# Designing a minibinder against a Bacilli bis(5'-nucleosyl)-tetraphosphatase

The target is bis(5'-nucleosyl)-tetraphosphatase [asymmetrical], from Bacilli.

Target sequence: MQVQEKSCGAVVYYTDHGENHYLLICHRNGGHWAFAKGHVEAGETEIETAQREIQEETGLNVTIDPRFRTSVSYSPSPGVQKEVVYFVALSDQLTVTQQIEEVTNVLWLPYSLALERLTYENDRDILTQAQQYLLTKEGE

Starting binder, 64 residues: LNAEGVSRREQEGFARQIRRVYRLFLAARRAGDREEAEALRRQVDLMKAVWDGYGFEPAEEVLR

Predicted structure:
């Protein structure tokens, strides 16, 4: 039967002069650019997982907005189904100093540059959804 | 993507962000926080490389 795996993360952003800037991280293996995320641990909610993974990977303590929730599902290998849930998360900190060994670089980019920098199509789709949500949200 | 695909507002915002992170790097260096300063320097260097790749004004002008 299929093994189920689940990860949670967020599109982390900072707003400046009405413009959103997005945090992308680069993983050591393969050099791909993506959002912060990681595996759900026993007893964690989705929000708790996202908060913990962002803090572990970037040192940021962010405010998660649970009203934006999107997910992607795929099969990373035969017999495995994986779901990744993304929220949006506001940071008022720019300093990313608590990187783990698997994260080699971080980059804050405005929307169009972040969209181009993301390695995978699914991540670009998520960013587009996040930007649309944030532009219509009060307090953008 | 080239400079034509990036709005002036985004270009200006990116420049402000580079300057912000650069100032944080300088503050970390002054404080003797070597690990933080190194991480911030890597961020600045990457942002400058991205900036230069789009054909904007040279990144050194941004930091003046």
């Amino acid at each position: 039967m299929q093994v189920q795996e689940k990860s949670c993360g967020a599109v982390v952003y900072y707003t400046d002069h009405g413009e959103n800037h997005y945090l992308l991280i680069c993983h050591r293996n393969g050099g791909h650019w993506a959002f912060a995320k990681g595996h759900v641990e026993a007893g964690e909610t989705e929000i708790e997982t996202a908060q913990r993974e962002i803090q572990e990977e970037t040192g940021l303590n962010v405010t998660i907005d649970p009203r934006f929730r999107t997910s992607v599902s795929y099969s990373p290998s035969p017999g495995v189904q994986k779901e990744v849930v993304y929220f949006v998360a506001l940071s008022d900190q720019l300093t990313v100093t608590q990187q783990i060994e698997e994260v080699t670089n971080v980059l804050w980019l405005p929307y169009s540059l972040a969209l181009e920098r993301l390695t995978y199509e699914n991540d670009r789709d998520i960013l587009t959804q996040a930007q649309q949500y944030l532009l219509t949200k009060e307090g953008e | 993507l080239n400079a034509e695909g990036v709005s002036r507002r985004e270009q200006e915002g990116f420049a402000r962000q580079i300057r912000r992170v650069y100032r944080l790097f300088l503050a970390a260096r002054r404080a003797g926080d070597r690990e933080e300063a190194e991480a911030l320097r890597r961020q600045v260097d990457l942002m400058k490389a991205v900036w230069d790749g789009y054909g904007f004004e040279p990144a050194e002008e941004v930091l003046r």

Every structure and binding change here comes from a computational prediction for that variant, not from a measurement.

Round 1. The V44A variant is predicted to bind more strongly than the starting design. Position 44 sits in the binder's second helix, and neither side chain makes steady contact with the target. Alanine suits helices better than valine, which may help, but the contacts don't explain the gain. V44A joins the baseline, the best design so far.

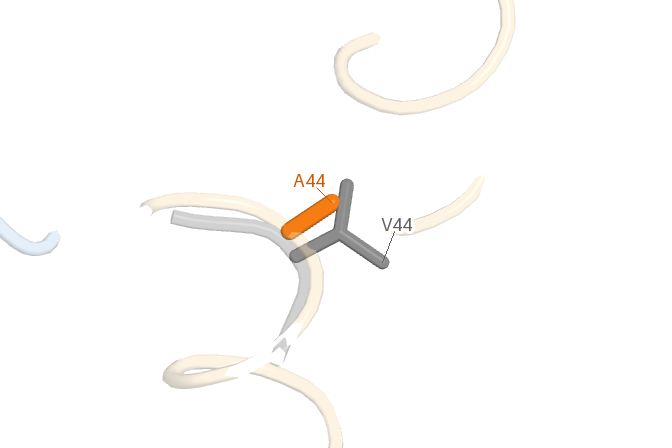
V44A, with no target residue close enough to draw; close-ups show the old side chain in gray, the new in orange and target residues in blue. Only one of the repeated predictions is pictured each time, with dashes for its possible hydrogen bonds; a bond that most other predictions lack is treated as absent in the text.

Round 2. Against the baseline, E36K likely wins on binding. This second-helix position packs against the target's T95 both before and after the charge reversal. No new salt bridge appears, so any benefit from the positive charge is conjecture. The substitution carries forward.

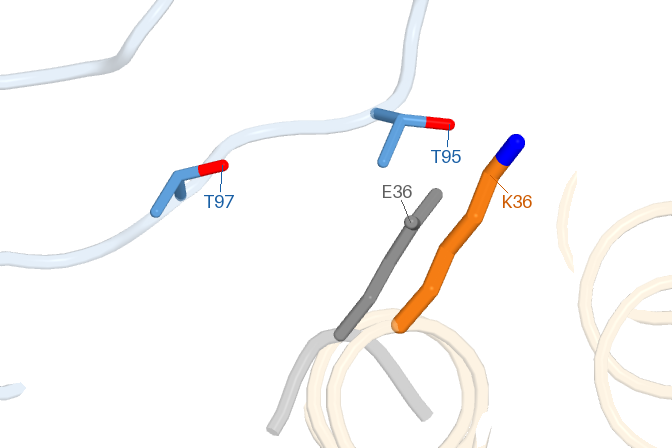
E36K beside the target's T95 and T97.

Round 3. With Q17L and D45A together, we'd expect stronger binding than the baseline's. In the first helix, glutamine 17 lies against the target's Y14 and H21. Leucine keeps both and adds L94, plausibly a better match for these rings and nonpolar surfaces. Position 45, in the second helix, makes no steady contact in either form.

Elsewhere, the binder gains hydrogen bonds from R16 to the target's H17 and from Q43 to the target's L94 backbone, while its V50 settles against the target's L109. The binder's R9 loses a hydrogen bond to the target's H17 backbone, and its M47 leaves the target's L107. Neither substitution can take sole credit, and both enter the baseline.

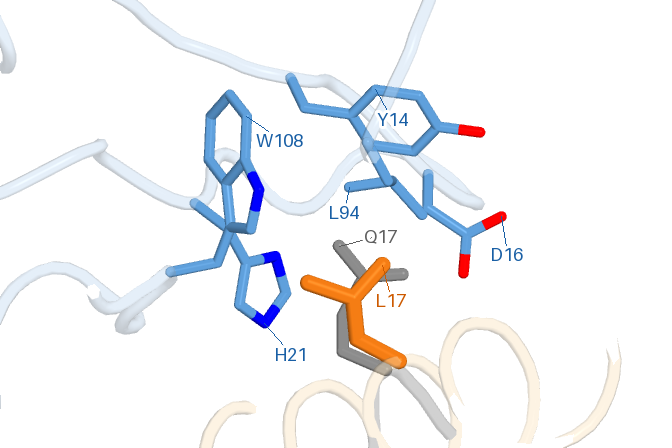
Q17L among the target's Y14, D16, H21, L94 and W108.

Round 4. The predicted change in binding for R8E is essentially none. This first-helix position has no steady target contact with either charge, which probably explains the indifference. The baseline keeps R8.

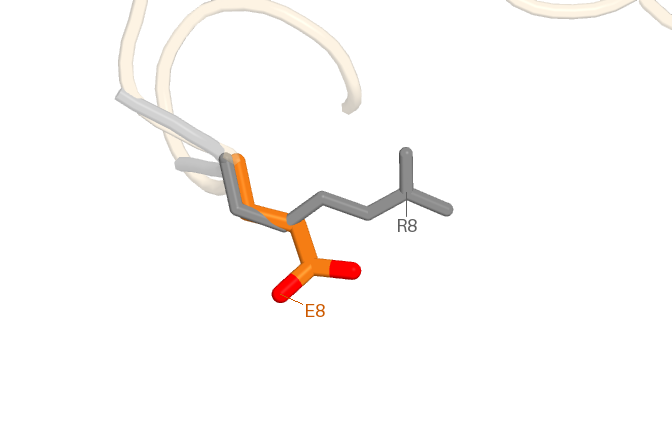
R8E, with no target residue near enough to show.

Round 5. Modelled binding after L17I and V21P is far weaker. Isoleucine keeps leucine's contacts with the target's Y14, H21 and L94, and adds D16. Proline, however, gives up valine's contact with L94, and the binder's L24, Q43 and F56 lose their packing on the target's L94, V96 and L113, respectively. Proline lacks the backbone NH that a helix needs, so distortion of the first helix is a reasonable suspect, though isoleucine may contribute. Both are dropped.

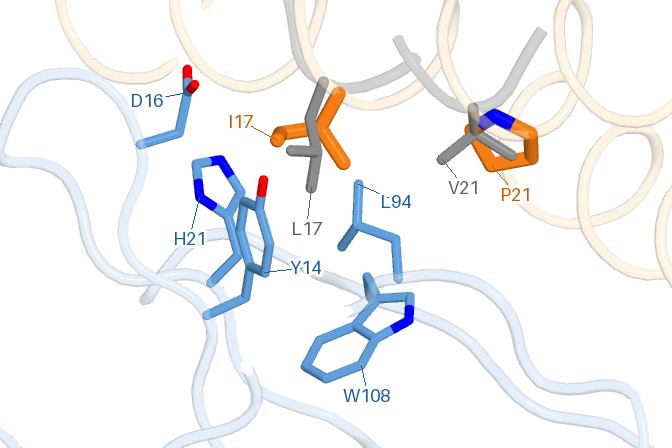
L17I and V21P near the target's Y14, D16, H21, L94 and W108.

Round 6. The variant with R9E and R42M is predicted to match the baseline's strength. In the first helix, R9 forms a salt bridge with the target's E19, and glutamate replaces it with two neighboring negative charges. In the second helix, position 42 goes from no steady contact to grazing the target's N105. Either both effects are small or they cancel, and neither substitution is kept.

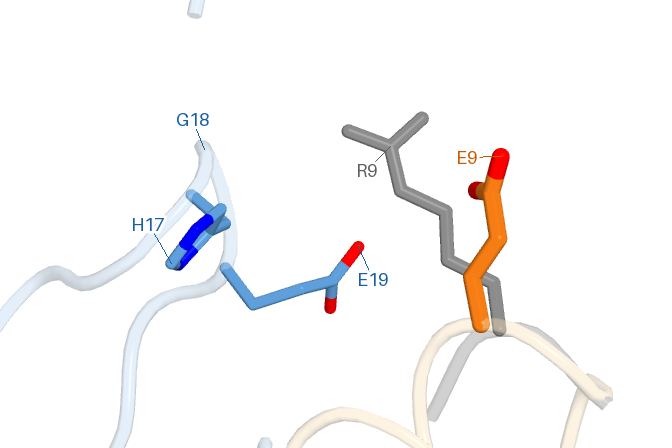
R9E next to the target's H17, G18 and E19.

Round 7. L17K likely loses on binding by a wide margin. Leucine nestles against the target's Y14, H21 and L94, whereas the lysine variant has no reliable predicted pose from which to read contacts. The site has accommodated neutral glutamine, so the trouble may be the cost of partly burying a charge. L17 stays.

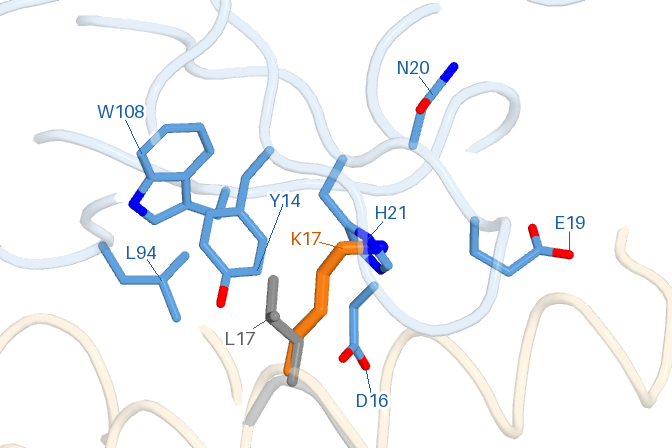
L17K laid onto the earlier design's pose, near the target's Y14, D16, E19, H21, L94 and W108.

Round 8. For A27R, we'd expect binding on par with the baseline's. Even the long arginine side chain finds no steady target partner from this first-helix position, just as alanine finds none. The baseline is unchanged.

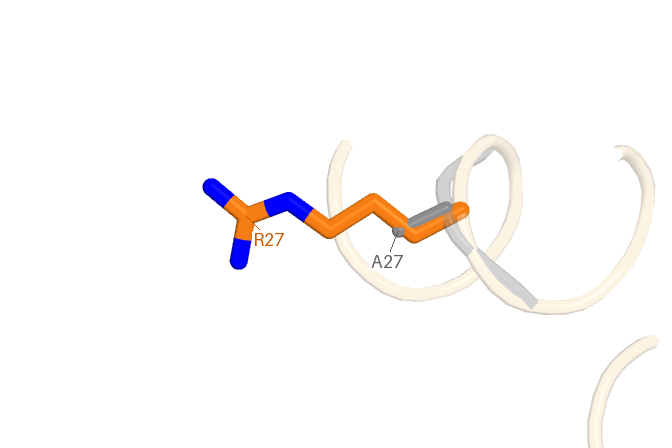
A27R, with no target residue in drawing range.

Round 9. Combining R8E with Y22E yields no appreciable change in predicted binding. Neither first-helix position steadily touches the target, before or after. A hydrogen bond appears between the binder's G13 backbone and the target's H21, without evident benefit. The pair is left behind.

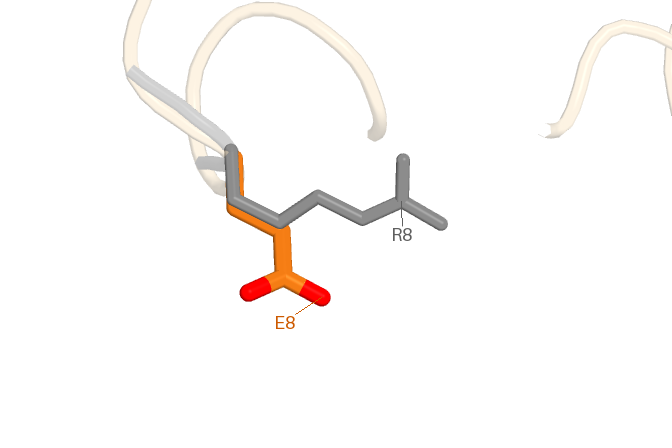
R8E, with no target residue close enough to appear.

Round 10. After F14E and R16S, computed binding is much weaker. In the first helix, F14 covers the target's L109, P110 and L113. Glutamate loses L113 and sets a charge against the other two, both nonpolar. R16 makes a salt bridge to the target's D16 and both packs against and hydrogen-bonds to its H17, while the short serine only brushes D16.

The binder's L24 also leaves the target's L94, and the binder's M47 and V50 change partners, from the target's W108 and L109 to its L107 and R117. Either substitution could account for the decline, and both are discarded.

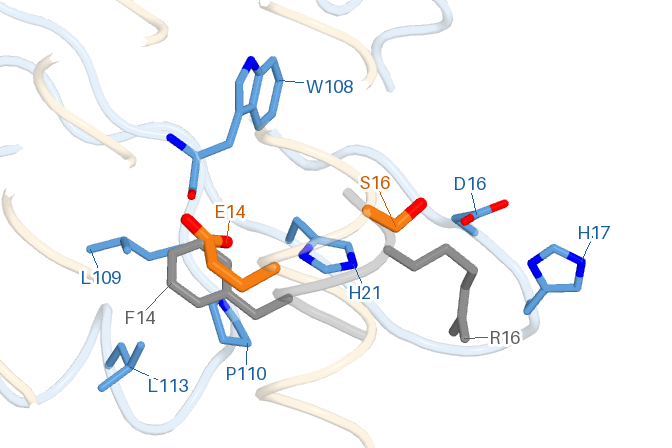
F14E and R16S with the target's D16, H17, H21, W108, L109, P110 and L113.

Round 11. The Q11K variant is expected to bind about as strongly as the baseline. Position 11, in the first helix, has no steady target contact either way. The binder's M47, Y54 and F56 lose packing on the target's W108, E116 and L113, respectively, which suggests these contacts can loosen at little cost. Q11 remains.

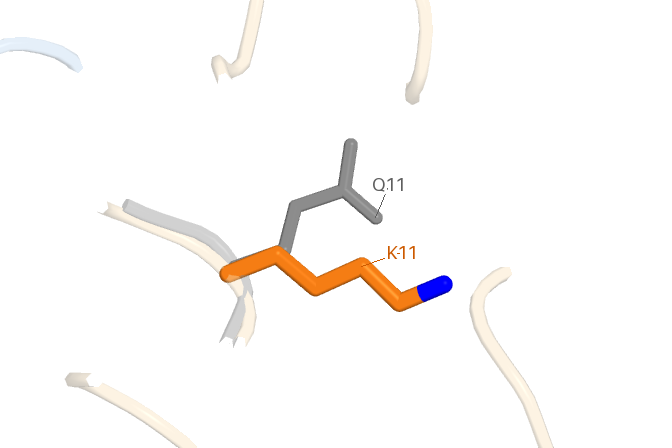
Q11K, with no target residue nearby to draw.

Round 12. On its own, R9E likely ties with the baseline on binding. The salt bridge to the target's E19 again gives way to like charges, this time with no second substitution to compensate. That bridge seems to contribute little, perhaps because water screens the charges. R9 is retained.

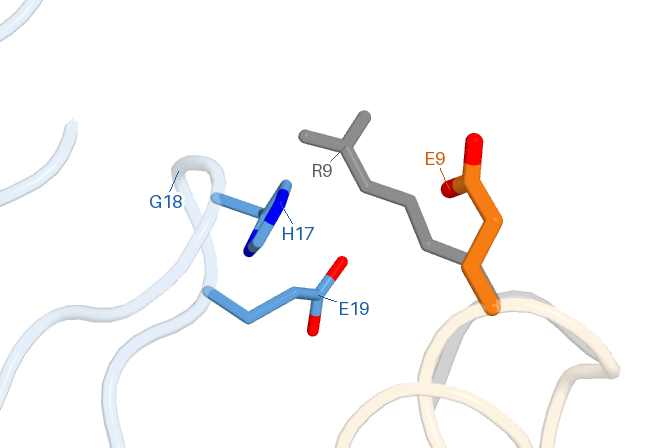
R9E alongside the target's H17, G18 and E19.

Round 13. With R42H, we'd expect binding similar to the baseline's. Histidine hydrogen-bonds to the target's N105, where arginine has no steady partner. Such a bond may do little more than replace one with water, which would fit the tie with methionine here too. The substitution is not adopted.

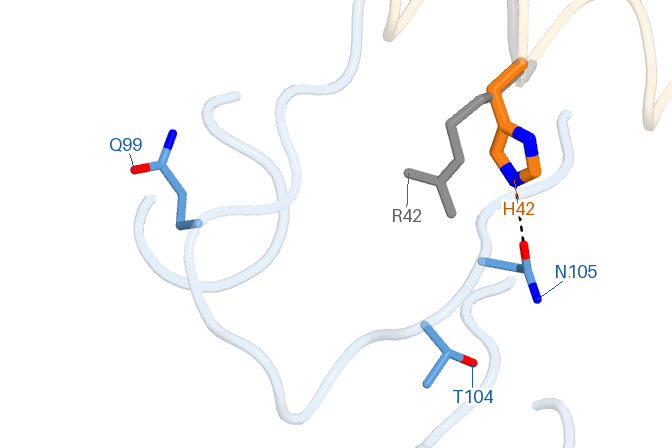
R42H near the target's Q99, T104 and N105.

Round 14. The predicted effect of F14M on binding is negligible. Methionine covers the same target residues as phenylalanine, L109, P110 and L113, although the binder's V50 slips off L109. This patch appears content with a sizable nonpolar side chain, aromatic or not. The baseline keeps F14.

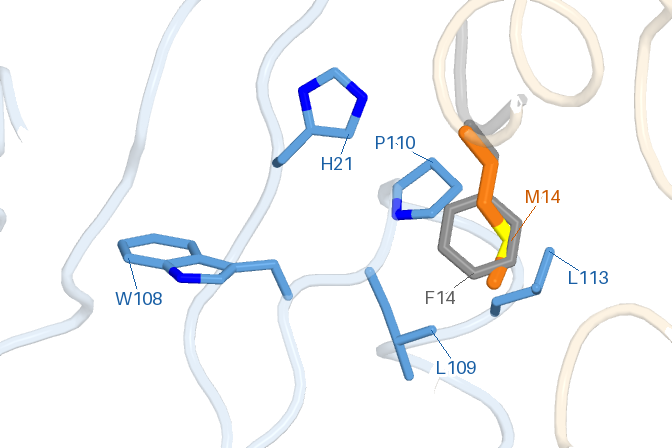
F14M with the target's H21, W108, L109, P110 and L113.

Round 15. Modelled binding after E35K is about the same. In the second helix, glutamate only skims the target's T97, and lysine has no steady contact. The charge reversal that helps at neighboring position 36 brings nothing here, so positive charge alone doesn't seem to be the recipe. E35 stays.

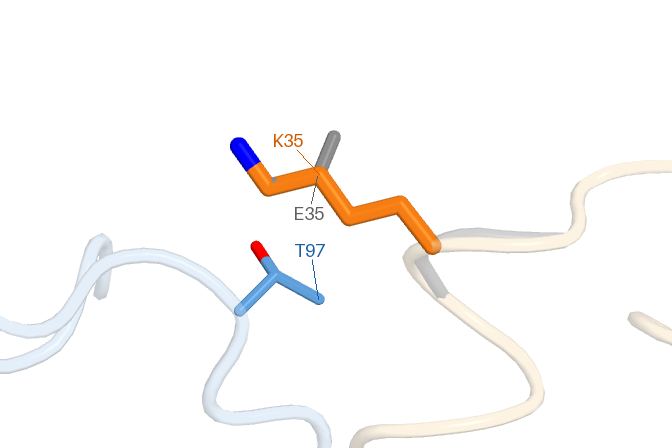
E35K beside the target's T97.

Round 16. The variant carrying Q43L and L46M is predicted to bind far more weakly than the baseline. In the second helix, Q43 hydrogen-bonds to the target's backbone at L94 and V96 and packs against its V96 and V106, while L46 rests on the target's W33, N105 and L107. The variant cannot be placed on the target with confidence. Leucine's side chain can't make glutamine's hydrogen bonds, a plausible cause, but methionine's part isn't isolated. Both are dropped.

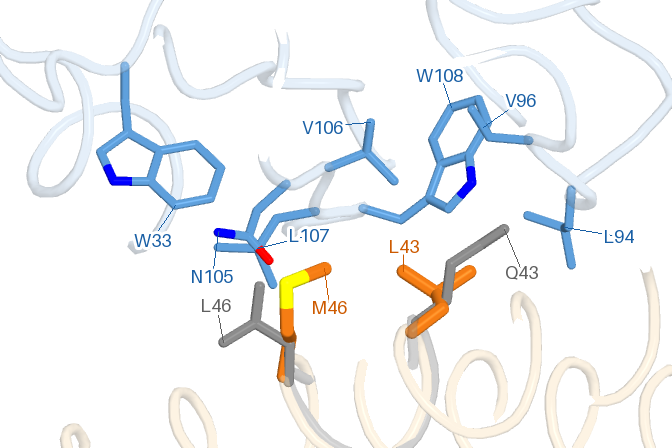
Q43L and L46M laid onto the earlier design's pose, with the target's W33, L94, V96, N105, V106, L107 and W108.

Round 17. Against the baseline, V21N with L46Y likely loses heavily on binding. Polar asparagine only grazes the target's L94, where valine packs against it. Tyrosine keeps the target's N105 and L107 and adds a hydrogen bond to N105, but loses W33. The binder also gives up R16's hydrogen bond to the target's H17, R20's salt bridge to the target's D16 and Q43's packing on the target's V106. A poorer nonpolar fit at either site may shift the whole binder. Neither substitution carries forward.

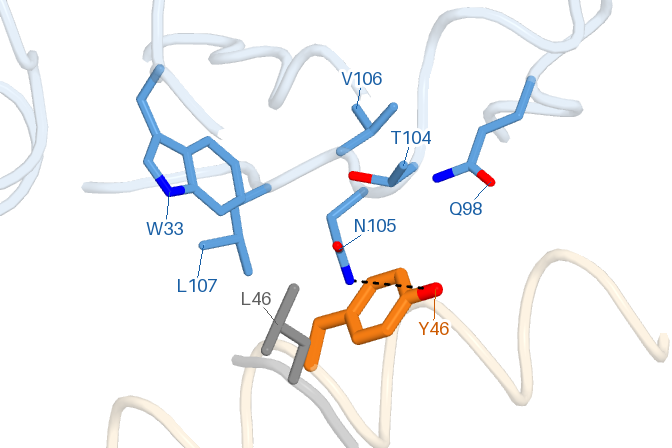
L46Y among the target's W33, Q98, T104, N105, V106 and L107.

Round 18. For A39V, we'd expect binding level with the baseline's. Alanine, in the second helix, packs against the target's T97, while valine makes only glancing contact with V96 and T97. The added bulk apparently finds no pocket to fill, and A39 stays.

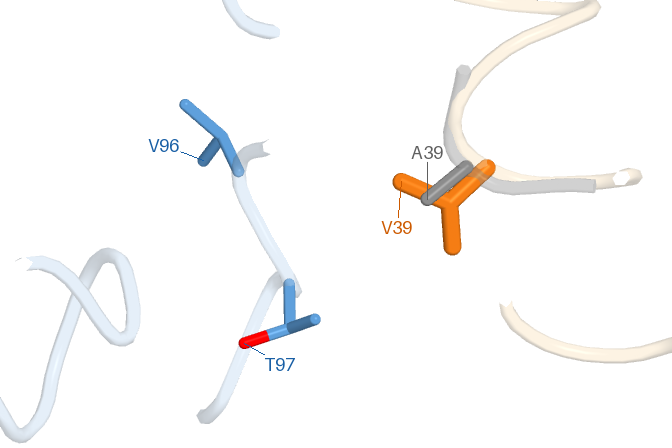
A39V next to the target's V96 and T97.

The best design overall is the one from round 3, carrying Q17L, E36K, V44A and D45A. It is predicted to bind far better than the starting design, with a confidently modelled interface.

Final binder: LNAEGVSRREQEGFARLIRRVYRLFLAARRAGDREKAEALRRQAALMKAVWDGYGFEPAEEVLR

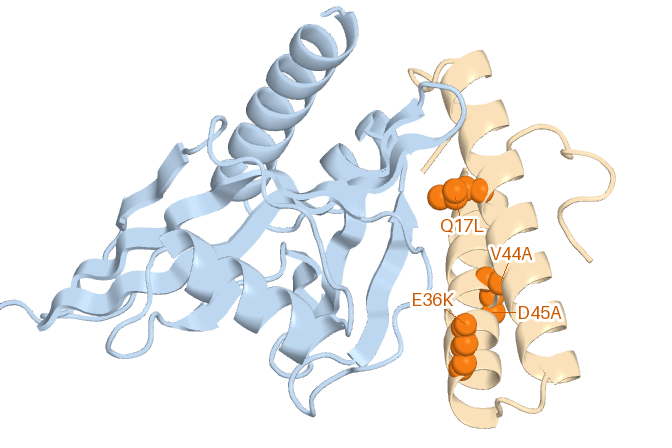
The final complex, with the target in pale blue, the binder in pale orange and side chains that differ from the start as orange spheres.

So what does this target want? The predictions favor nonpolar packing from both binder helices. Leucine at binder position 17 suits the target's Y14, H21 and L94, with the binder's V21 and L24 also covering L94. Position 14 takes phenylalanine or methionine against the target's L109, P110 and L113, and the binder's L46 fits the target's W33, N105 and L107. The favored design adds polar anchors: R16 and R20 paired with the target's D16, and Q43 hydrogen-bonded to the target's backbone at L94 and V96. The case for keeping V21, L46, R16 and Q43 rests on paired substitutions, so their individual weights are uncertain.

The predictions also favor lysine at binder position 36 and alanine at 44, for reasons the contacts leave open. They are indifferent to the substitutions tried at 8, 9, 11, 22, 27, 35, 39 and 42. They argue most directly against lysine at 17 and, more tentatively, against proline in the first helix, charged or polar residues at 14 and 21, replacing L46, and stripping the hydrogen-bonding side chains from 16 and 43.